# Changing a nanobody against DNA-directed RNA polymerase

The starting design is a nanobody that lies across helix, strand and loop residues of its target, a chain from DNA-directed RNA polymerase, using all three CDR loops and part of its framework. Every structure here is computed, and every gain or loss in binding is a model's estimate, not a measurement.

Target: MDEPIMTKYEYTRIRGIRIQQLIDGMQPFVDYDKDESEENIFIRELKDKKIPLKITRPCGYNKSVDIPVSDMNVERFIN

Starting design: EVQLVESGGGLVQAGGSLRLSCVASGIDISDNALAWYRQPPGNERDWVATIWEDQKKYADSVKGRFTVSRDNAKNTLYLQMNSLEPEDTATYYCWDVSRQIWGQGTLVTVSS

The two are predicted to dock like this:
């Protein structure tokens, strides 16, 4: 079964949310250097499938599904 | 309606222990990343601990004293706080990281 592909809109949203969480002091789920920018940490989390967020997509009349970011294909954003 | 409700706060002497609970309703939290934050009087909200899958992360100020855990059958997040210090006095908030939902808070006061 194919991984769901993250859209550019979804990427922009989760990037903003996750970077703000890191700025606010939440520890990342990847190893990081103390001087490292939150952007670099975010990209490493994305590559390692360690982003702890979910995305909601519609899946029928008045129904939705929550998709863990860690289950998504994000290859287009991490070249 | 999605709600996170904290309980278990109160007055405790320094060196004591307290266990906070956060019960979720309207949402299943079993796969979600969950966190505790705290807001000391007159200060900004600080991150305390996060649990996701089997991974637990802690702020340096609470490592070795606080333990985060969850019971998925009860849809509940816990914070065990040991060796409490007056600096731990704060309103403690439950946060569903995955869905970005805050609880209402429970006050913990640690006296000398």
């Amino acid at each position: 079964m194919d991984e769901p592909i993250m859209t550019k809109y979804e990427y922009t949203r989760i990037r903003g949310i996750r970077i703000q969480q890191l700025i606010d002091g939440m520890q990342p789920f990847v190893d990081y250097d103390k001087d490292e920018s939150e952007e670099n940490i975010f990209i490493r989390e994305l590559k390692d499938k360690k982003i702890p967020l979910k995305i909601t997509r519609p899946c029928g009349y008045n129904k939705s599904v929550d998709i863990p970011v860690s289950d998504m294909n994000v290859e287009r954003f991490i070249n | 309606e999605v709600q996170l409700v904290e309980s278990g706060g109160g007055l405790v002497q320094a060196g004591g222990s307290l266990r906070l609970s956060c019960v979720a309703s309207g949402i299943d939290i079993s796969d979600n990343a969950l966190a505790w934050y705290r807001q000391p009087p007159g200060n900004e909200r600080d991150w305390v601990a996060t649990i996701w899958e089997d991974q637990k992360k802690y702020a340096d100020s609470v490592k070795g004293r606080f333990t985060v855990s969850r019971d998925n059958a009860k849809n509940t997040l816990y914070l065990q706080m040991n060796s409490l210090e007056p600096e731990d006095t704060a309103t403690y908030y439950c946060w569903d990281v995955s869905r970005q939902i805050w609880g209402q808070g429970t006050l913990v006061t640690v006296s000398s």

Numbering runs sequentially along each chain, not by an antibody scheme. The binder's Tyr37, Trp47 and Val97 gather around the target's Met26, while its Thr50, Trp52, Gln55 and Lys57 meet the target's Phe29. CDR3 runs beside the target's Pro52 and Lys54 and forms a salt bridge with its Asp66. Each step is compared with the parent sequence, the best design up to that point.

## D28T+K56I

What happens when the binder's Asp28 in CDR1 and Lys56 in CDR2, neither in steady contact with the target, lose their charges?

The design is predicted to bind much more tightly and becomes the parent sequence. Neither new residue makes steady contact either, but others shift. The binder's Asp31 and Val97 gain backbone hydrogen bonds to the target's Lys54 and Gln21, respectively, while its Ser98 trades contacts with the target's Pro52 and Lys54 for packing on Leu53. The effect seems indirect, perhaps through loop shape, and cannot be assigned to either change.

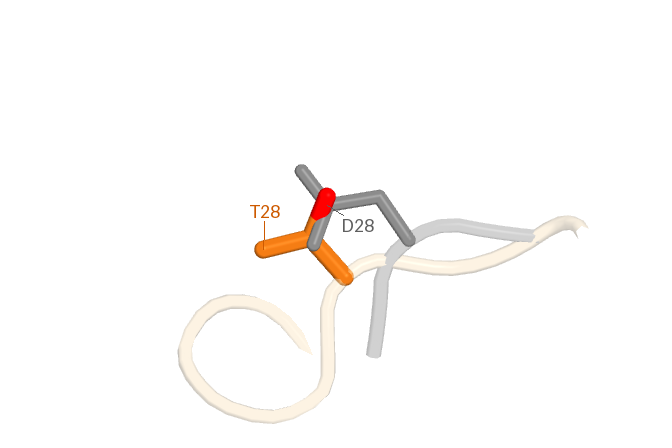
D28T, with the old side chain gray and the new one orange; target residues, blue in these close-ups, are too distant to appear. Here and below, any dashes link polar atoms that lie close in one sampled model; some don't hold up in repeat predictions, and the text doesn't count them.

## I29V+Q55E

The binder's Ile29 in CDR1 has no steady target contact, and its Gln55 in CDR2 rests on the target's Phe29. What comes of shortening the first and charging the second?

Predicted binding tightens, and both changes are carried forward. Glu55 stays against Phe29 and adds a salt bridge to the target's Lys50, while Val29 remains out of contact. The new charge pair is the likeliest reason, although it is not tested alone.

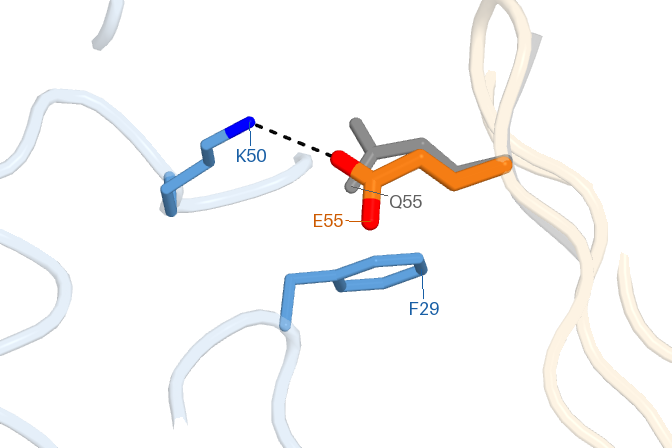
Q55E with the target's Phe29 and Lys50.

## N32T+Y58D

The binder's Asn32 in CDR1 hydrogen-bonds to the target's Lys54, and its Tyr58 in CDR2 now only grazes the target's Gln27. How do threonine and aspartate compare?

This variant is predicted to bind more weakly and is set aside. Thr32 hardly reaches Lys54. Asp58 makes a backbone hydrogen bond to Gln27, and the binder's Asp31 gains a salt bridge with Lys54. Losing the asparagine's hydrogen bond may outweigh these gains, though either change could be responsible.

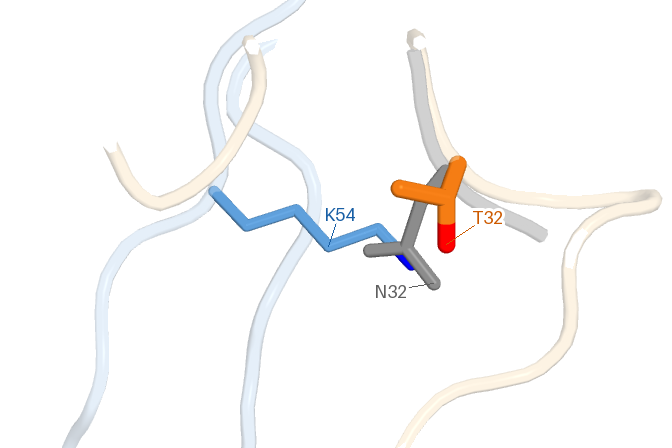
N32T beside the target's Lys54.

## T50L

What does leucine do in place of the binder's Thr50, a CDR2 residue that sits against the target's Phe29?

It is predicted to bind much more weakly, so threonine stays. Leu50 touches the target's Met26 as well as Phe29, but the binder's Val97 loses its own packing on Met26. The longer side chain probably crowds a space that is already well filled.

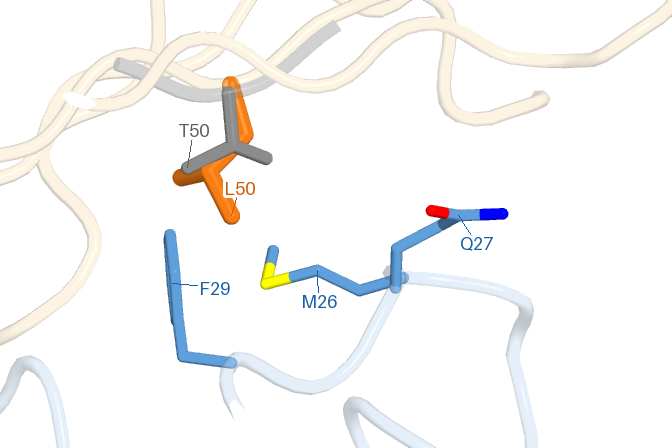
T50L with the target's Met26, Gln27 and Phe29.

## V97G+S98E

In CDR3, Val97 packs against the target's Met26 and hydrogen-bonds through its backbone to Gln21. Ser98 touches the target's Leu53 and bonds to the backbone of Lys54. What if they become glycine and glutamate?

Predicted binding falls sharply, and the pair is dropped. Gly97 keeps neither of valine's contacts. Glu98 forms a salt bridge with Lys54 but also lies near the target's negative Asp66. The binder's Asp31 loses its bond to Lys54, and its Glu55 its bridge to the target's Lys50. Lost packing, a floppier loop and charge repulsion could all contribute.

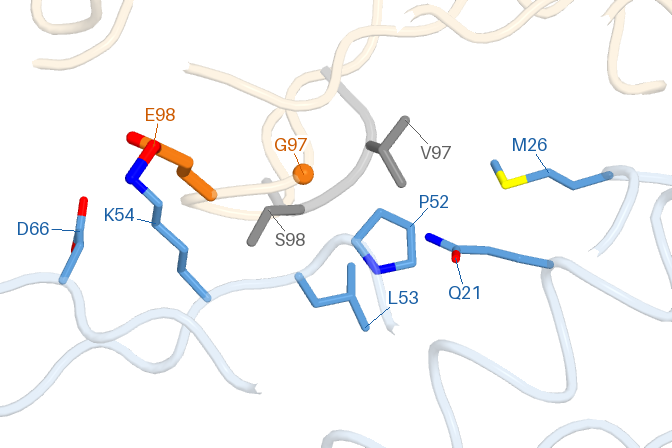
V97G+S98E among the target's Gln21, Met26, Pro52, Leu53, Lys54 and Asp66.

## T50V+Q100S

The binder's Thr50 leans on the target's Phe29, and its Gln100 in CDR3 brushes the target's helical Ile17 and Gln21. How do valine and serine fare?

Together they are predicted to bind more weakly, and neither is kept. Val50, close to threonine in shape but nonpolar, touches the target's Met26 and Phe29. Ser100 has no steady contact, and the binder's Tyr58 gains a backbone bond to the target's Gln27. This step alone cannot separate the two changes.

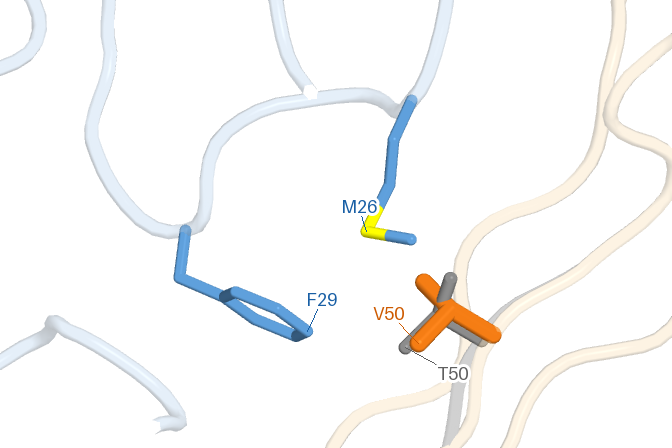
T50V with the target's Met26 and Phe29.

## Y58V

What follows when the binder's Tyr58, which scarcely meets the target's Gln27, becomes a small branched valine?

Predicted binding is about the same, and the parent sequence stands. Val58 is just as marginal a neighbor of Gln27, which suggests that the aromatic ring adds little to the interface.

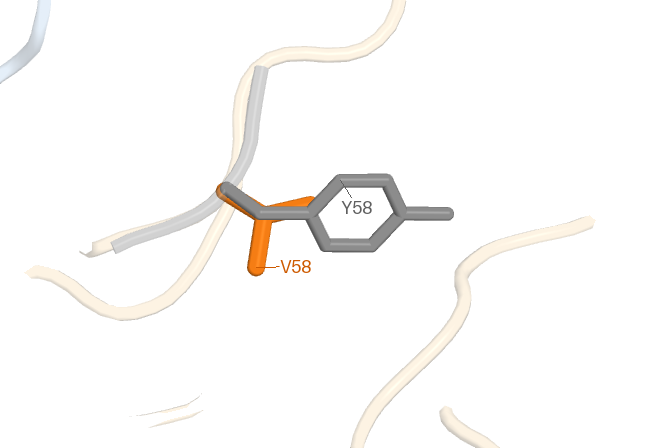
Y58V, with no target residue near enough to be drawn.

## Y58L

And if the same Tyr58, at the fringe of the target's Gln27, becomes the longer leucine?

The model again expects little difference, so tyrosine remains. Leu58 also just skims Gln27. The hydrogen bond sometimes seen at this position uses the binder's backbone, which may explain the tolerance for different side chains.

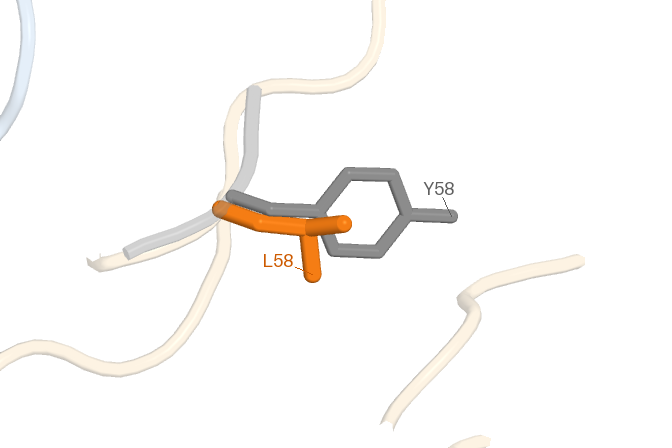
Y58L, with no target residue within drawing range.

## W95M

The binder's Trp95, at the base of CDR3, now lies against the target's Gln21 and Met26. What does a flexible methionine do there?

It is predicted to bind about as tightly and is not adopted. Met95 leaves Gln21 and makes only glancing contact with Met26. Since so little changes when that packing goes, tryptophan's bulk apparently earns little here.

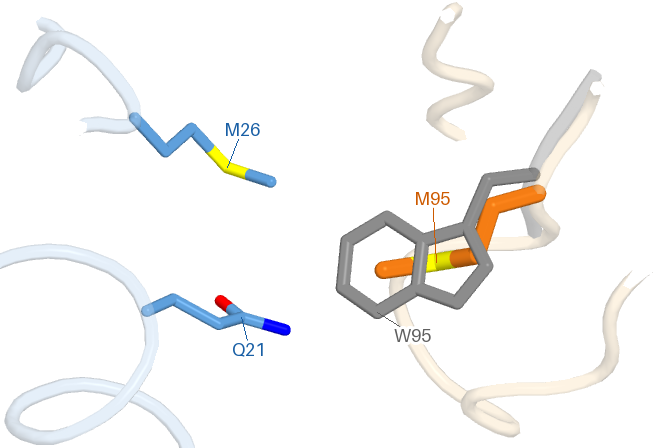
W95M with the target's Gln21 and Met26.

## E55I+S98Y

The binder's Glu55 touches the target's Phe29 and pairs with its Lys50, while the binder's Ser98 sits along the target's Leu53 and Lys54. What do isoleucine and tyrosine bring?

The result is predicted to bind far more weakly and is discarded. Ile55 keeps the Phe29 contact but cannot form the salt bridge. Tyr98 packs on Leu53 and Lys54 and hydrogen-bonds to the target's Thr56, yet serine's bond to the Lys54 backbone is gone, and the binder's Ala33 leaves the target's Pro52. The missing charge, the added bulk or both may be to blame.

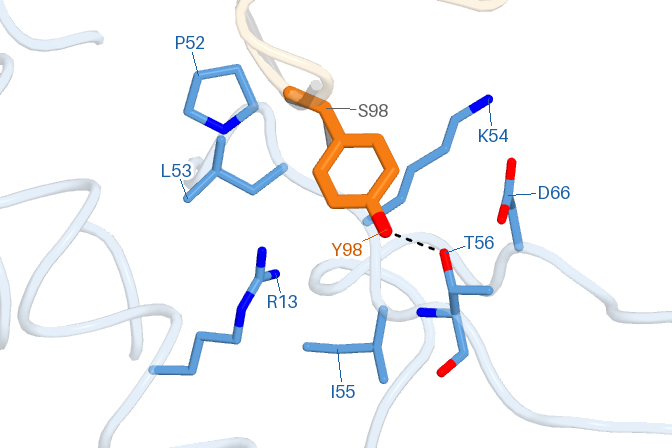
S98Y with the target's Arg13, Pro52 through Thr56, and Asp66.

## Q100S

What does serine do on its own in place of the binder's Gln100, which lightly touches the target's Ile17 and Gln21?

Weaker binding is predicted, and glutamine is retained. Ser100 appears too short to reach the helix, and a new backbone bond from the binder's Tyr58 to the target's Gln27 does not compensate. This change could account for the loss with T50V+Q100S, so there is no clear evidence against Val50.

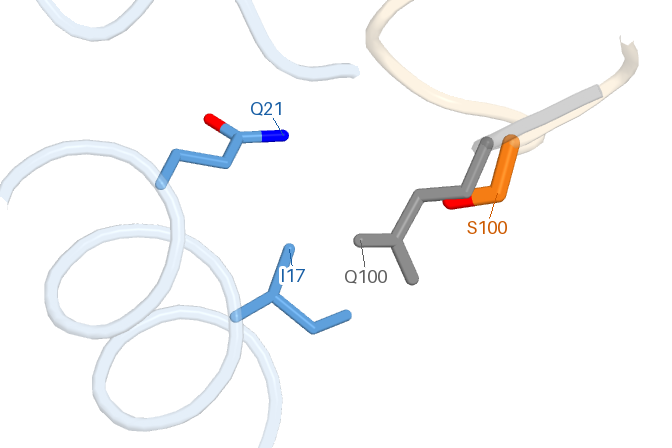
Q100S near the target's Ile17 and Gln21.

## D31A+R99E

The binder's Asp31 in CDR1 makes a backbone hydrogen bond to the target's Lys54. Its Arg99 in CDR3 lies near that same lysine and forms a salt bridge with the target's Asp66. What if one charge is removed and the other reversed?

The prediction is for much weaker binding, so the parent sequence holds. Ala31 has only a faint contact with Lys54, and Glu99 sets a negative charge beside Asp66. Turning attraction into repulsion is a plausible cause, though the loss at position 31 may share in it.

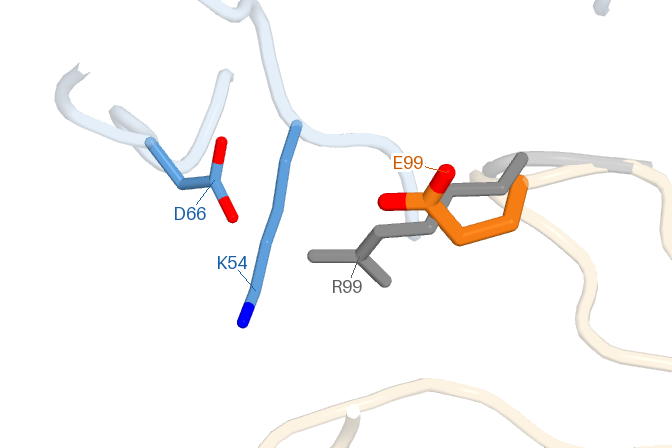
R99E with the target's Lys54 and Asp66.

## W95Y

How does tyrosine compare with the binder's Trp95, which packs against the target's Gln21 and Met26?

This design is predicted to bind more tightly and becomes the parent sequence. Tyr95 keeps the Met26 packing and adds a hydrogen bond to Gln21, which neither tryptophan nor methionine makes. Nearby, the binder's Val97 and Ser98 engage the target's Pro52, its Asn32 packs on the target's Lys54, and its Arg99 no longer crowds that lysine's charge. A smaller ring with a polar tip seems to let CDR3 settle better.

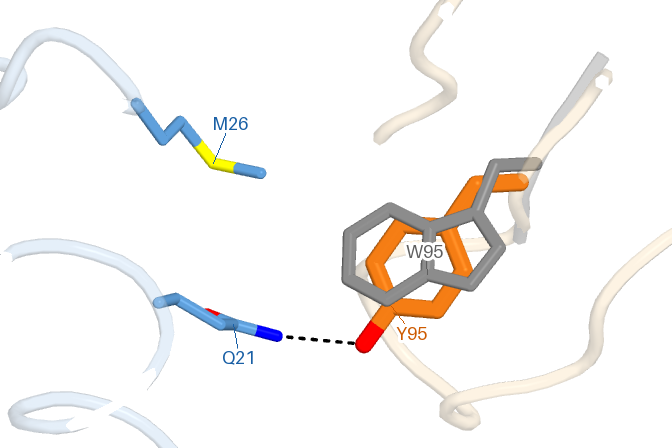
W95Y with the target's Gln21 and Met26.

## E53K+I56L

Neither Glu53 nor Ile56 in the binder's CDR2 has a steady partner on the target. What comes of a charge reversal and a swap to leucine?

Predicted binding is essentially unchanged, and the pair is not carried forward. Lys53 just grazes the target's Ser70, and Leu56 stays out of contact. Both positions probably lie too far out for these changes to register.

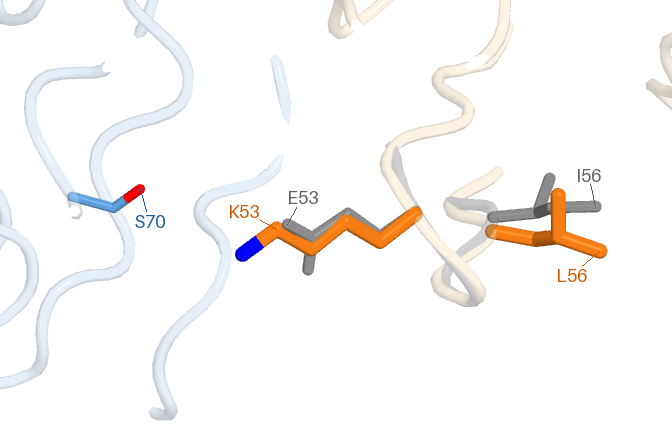
E53K+I56L with the target's Ser70.

## D31E+S98D

The binder's Asp31 now only skims the target's Lys54. Its Ser98 hydrogen-bonds to the backbone of the target's Pro52 and Lys54 and packs on Leu53 and Lys54. How do glutamate and aspartate fit?

They are predicted to bind more weakly and are left behind. Glu31 gains a backbone bond to Lys54, but Asp98 keeps only the Lys54 packing, and the binder's Val97 loses its bond to the target's Gln21. Every replacement of Ser98 accompanies a predicted loss, hinting that serine suits this strand, although none is made alone.

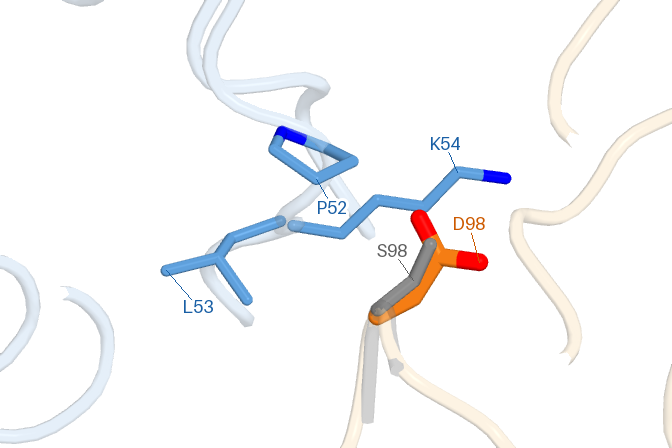
S98D with the target's Pro52, Leu53 and Lys54.

## I56K+Y95W

The binder's Ile56 has no steady contact, while its Tyr95 bonds to the target's Gln21 and rests on Met26. What happens when both return to their starting residues?

Binding is predicted to weaken, so neither reversal is kept. Lys56 makes no steady contact. Trp95 packs on Gln21 and Met26 without the hydrogen bond, and the binder's Val97 loses the target's Pro52. This largely mirrors W95Y and leaves the role of position 56 unresolved.

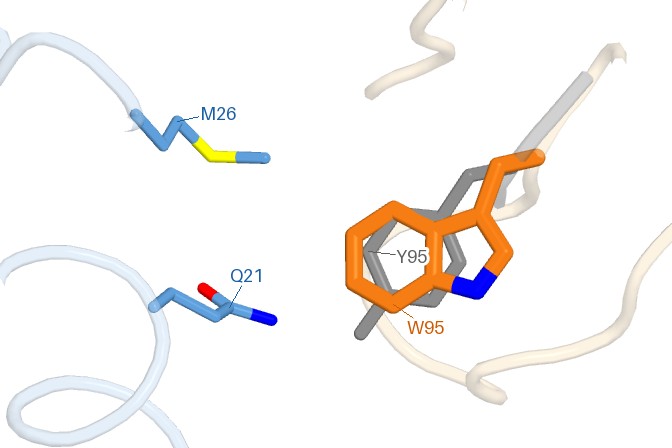
Y95W with the target's Gln21 and Met26.

## W52F+Y95W

The binder's Trp52 in CDR2 lies against the target's Phe29, Lys50, Ile51 and Pro52, and its Tyr95 meets the target's Gln21 and Met26. What does changing both rings do?

The variant is predicted to bind more weakly, and the parent sequence stays. Phe52 keeps tryptophan's partners, but Trp95 again lacks the Gln21 hydrogen bond, and the binder's Tyr37 loses Met26. The change at 95 could explain the decline, so phenylalanine's own effect is uncertain.

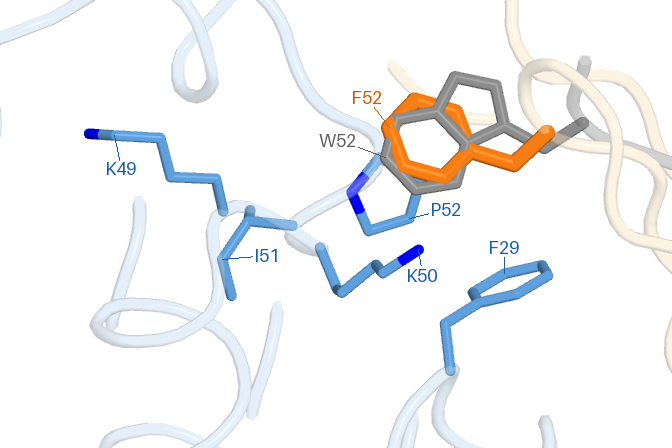
W52F with the target's Phe29 and Lys49 through Pro52.

## What this target wants from a binder

The best design carries D28T+I29V+Q55E+K56I+W95Y. It is predicted to bind much more tightly than the start, with a confidently modelled interface.

Final design: EVQLVESGGGLVQAGGSLRLSCVASGITVSDNALAWYRQPPGNERDWVATIWEDEIKYADSVKGRFTVSRDNAKNTLYLQMNSLEPEDTATYYCYDVSRQIWGQGTLVTVSS

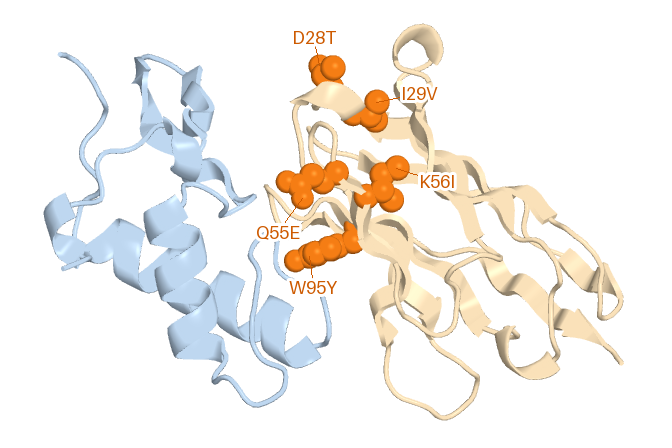
The final complex, with the target pale blue, the binder pale orange and side chains that differ from the start as orange spheres.

The predictions favor a close, largely nonpolar fit around the target's Met26 and Phe29. The binder's Tyr37, Trp47, Tyr95 and Val97 surround the methionine, while a compact Thr50, an aromatic ring at 52, Glu55 and Lys57 meet the phenylalanine.

Around that core they favor well-placed polar groups: tyrosine at 95 for the target's Gln21, and glutamine at 100 to reach its Ile17. Paired changes also point to an acid at 55 for the target's Lys50, arginine at 99 for its Asp66, asparagine at 32 for its Lys54, and a small serine at 98 along its strand. Thr28 and Ile56 arrive with a large predicted gain that no direct contact explains, while position 58 tolerates valine or leucine.

The predictions argue against leucine at 50 and serine at 100 and, less directly, against glycine at 97, bulky or acidic residues at 98, and a negative charge at 99. New contacts often fail to pay when they displace existing ones.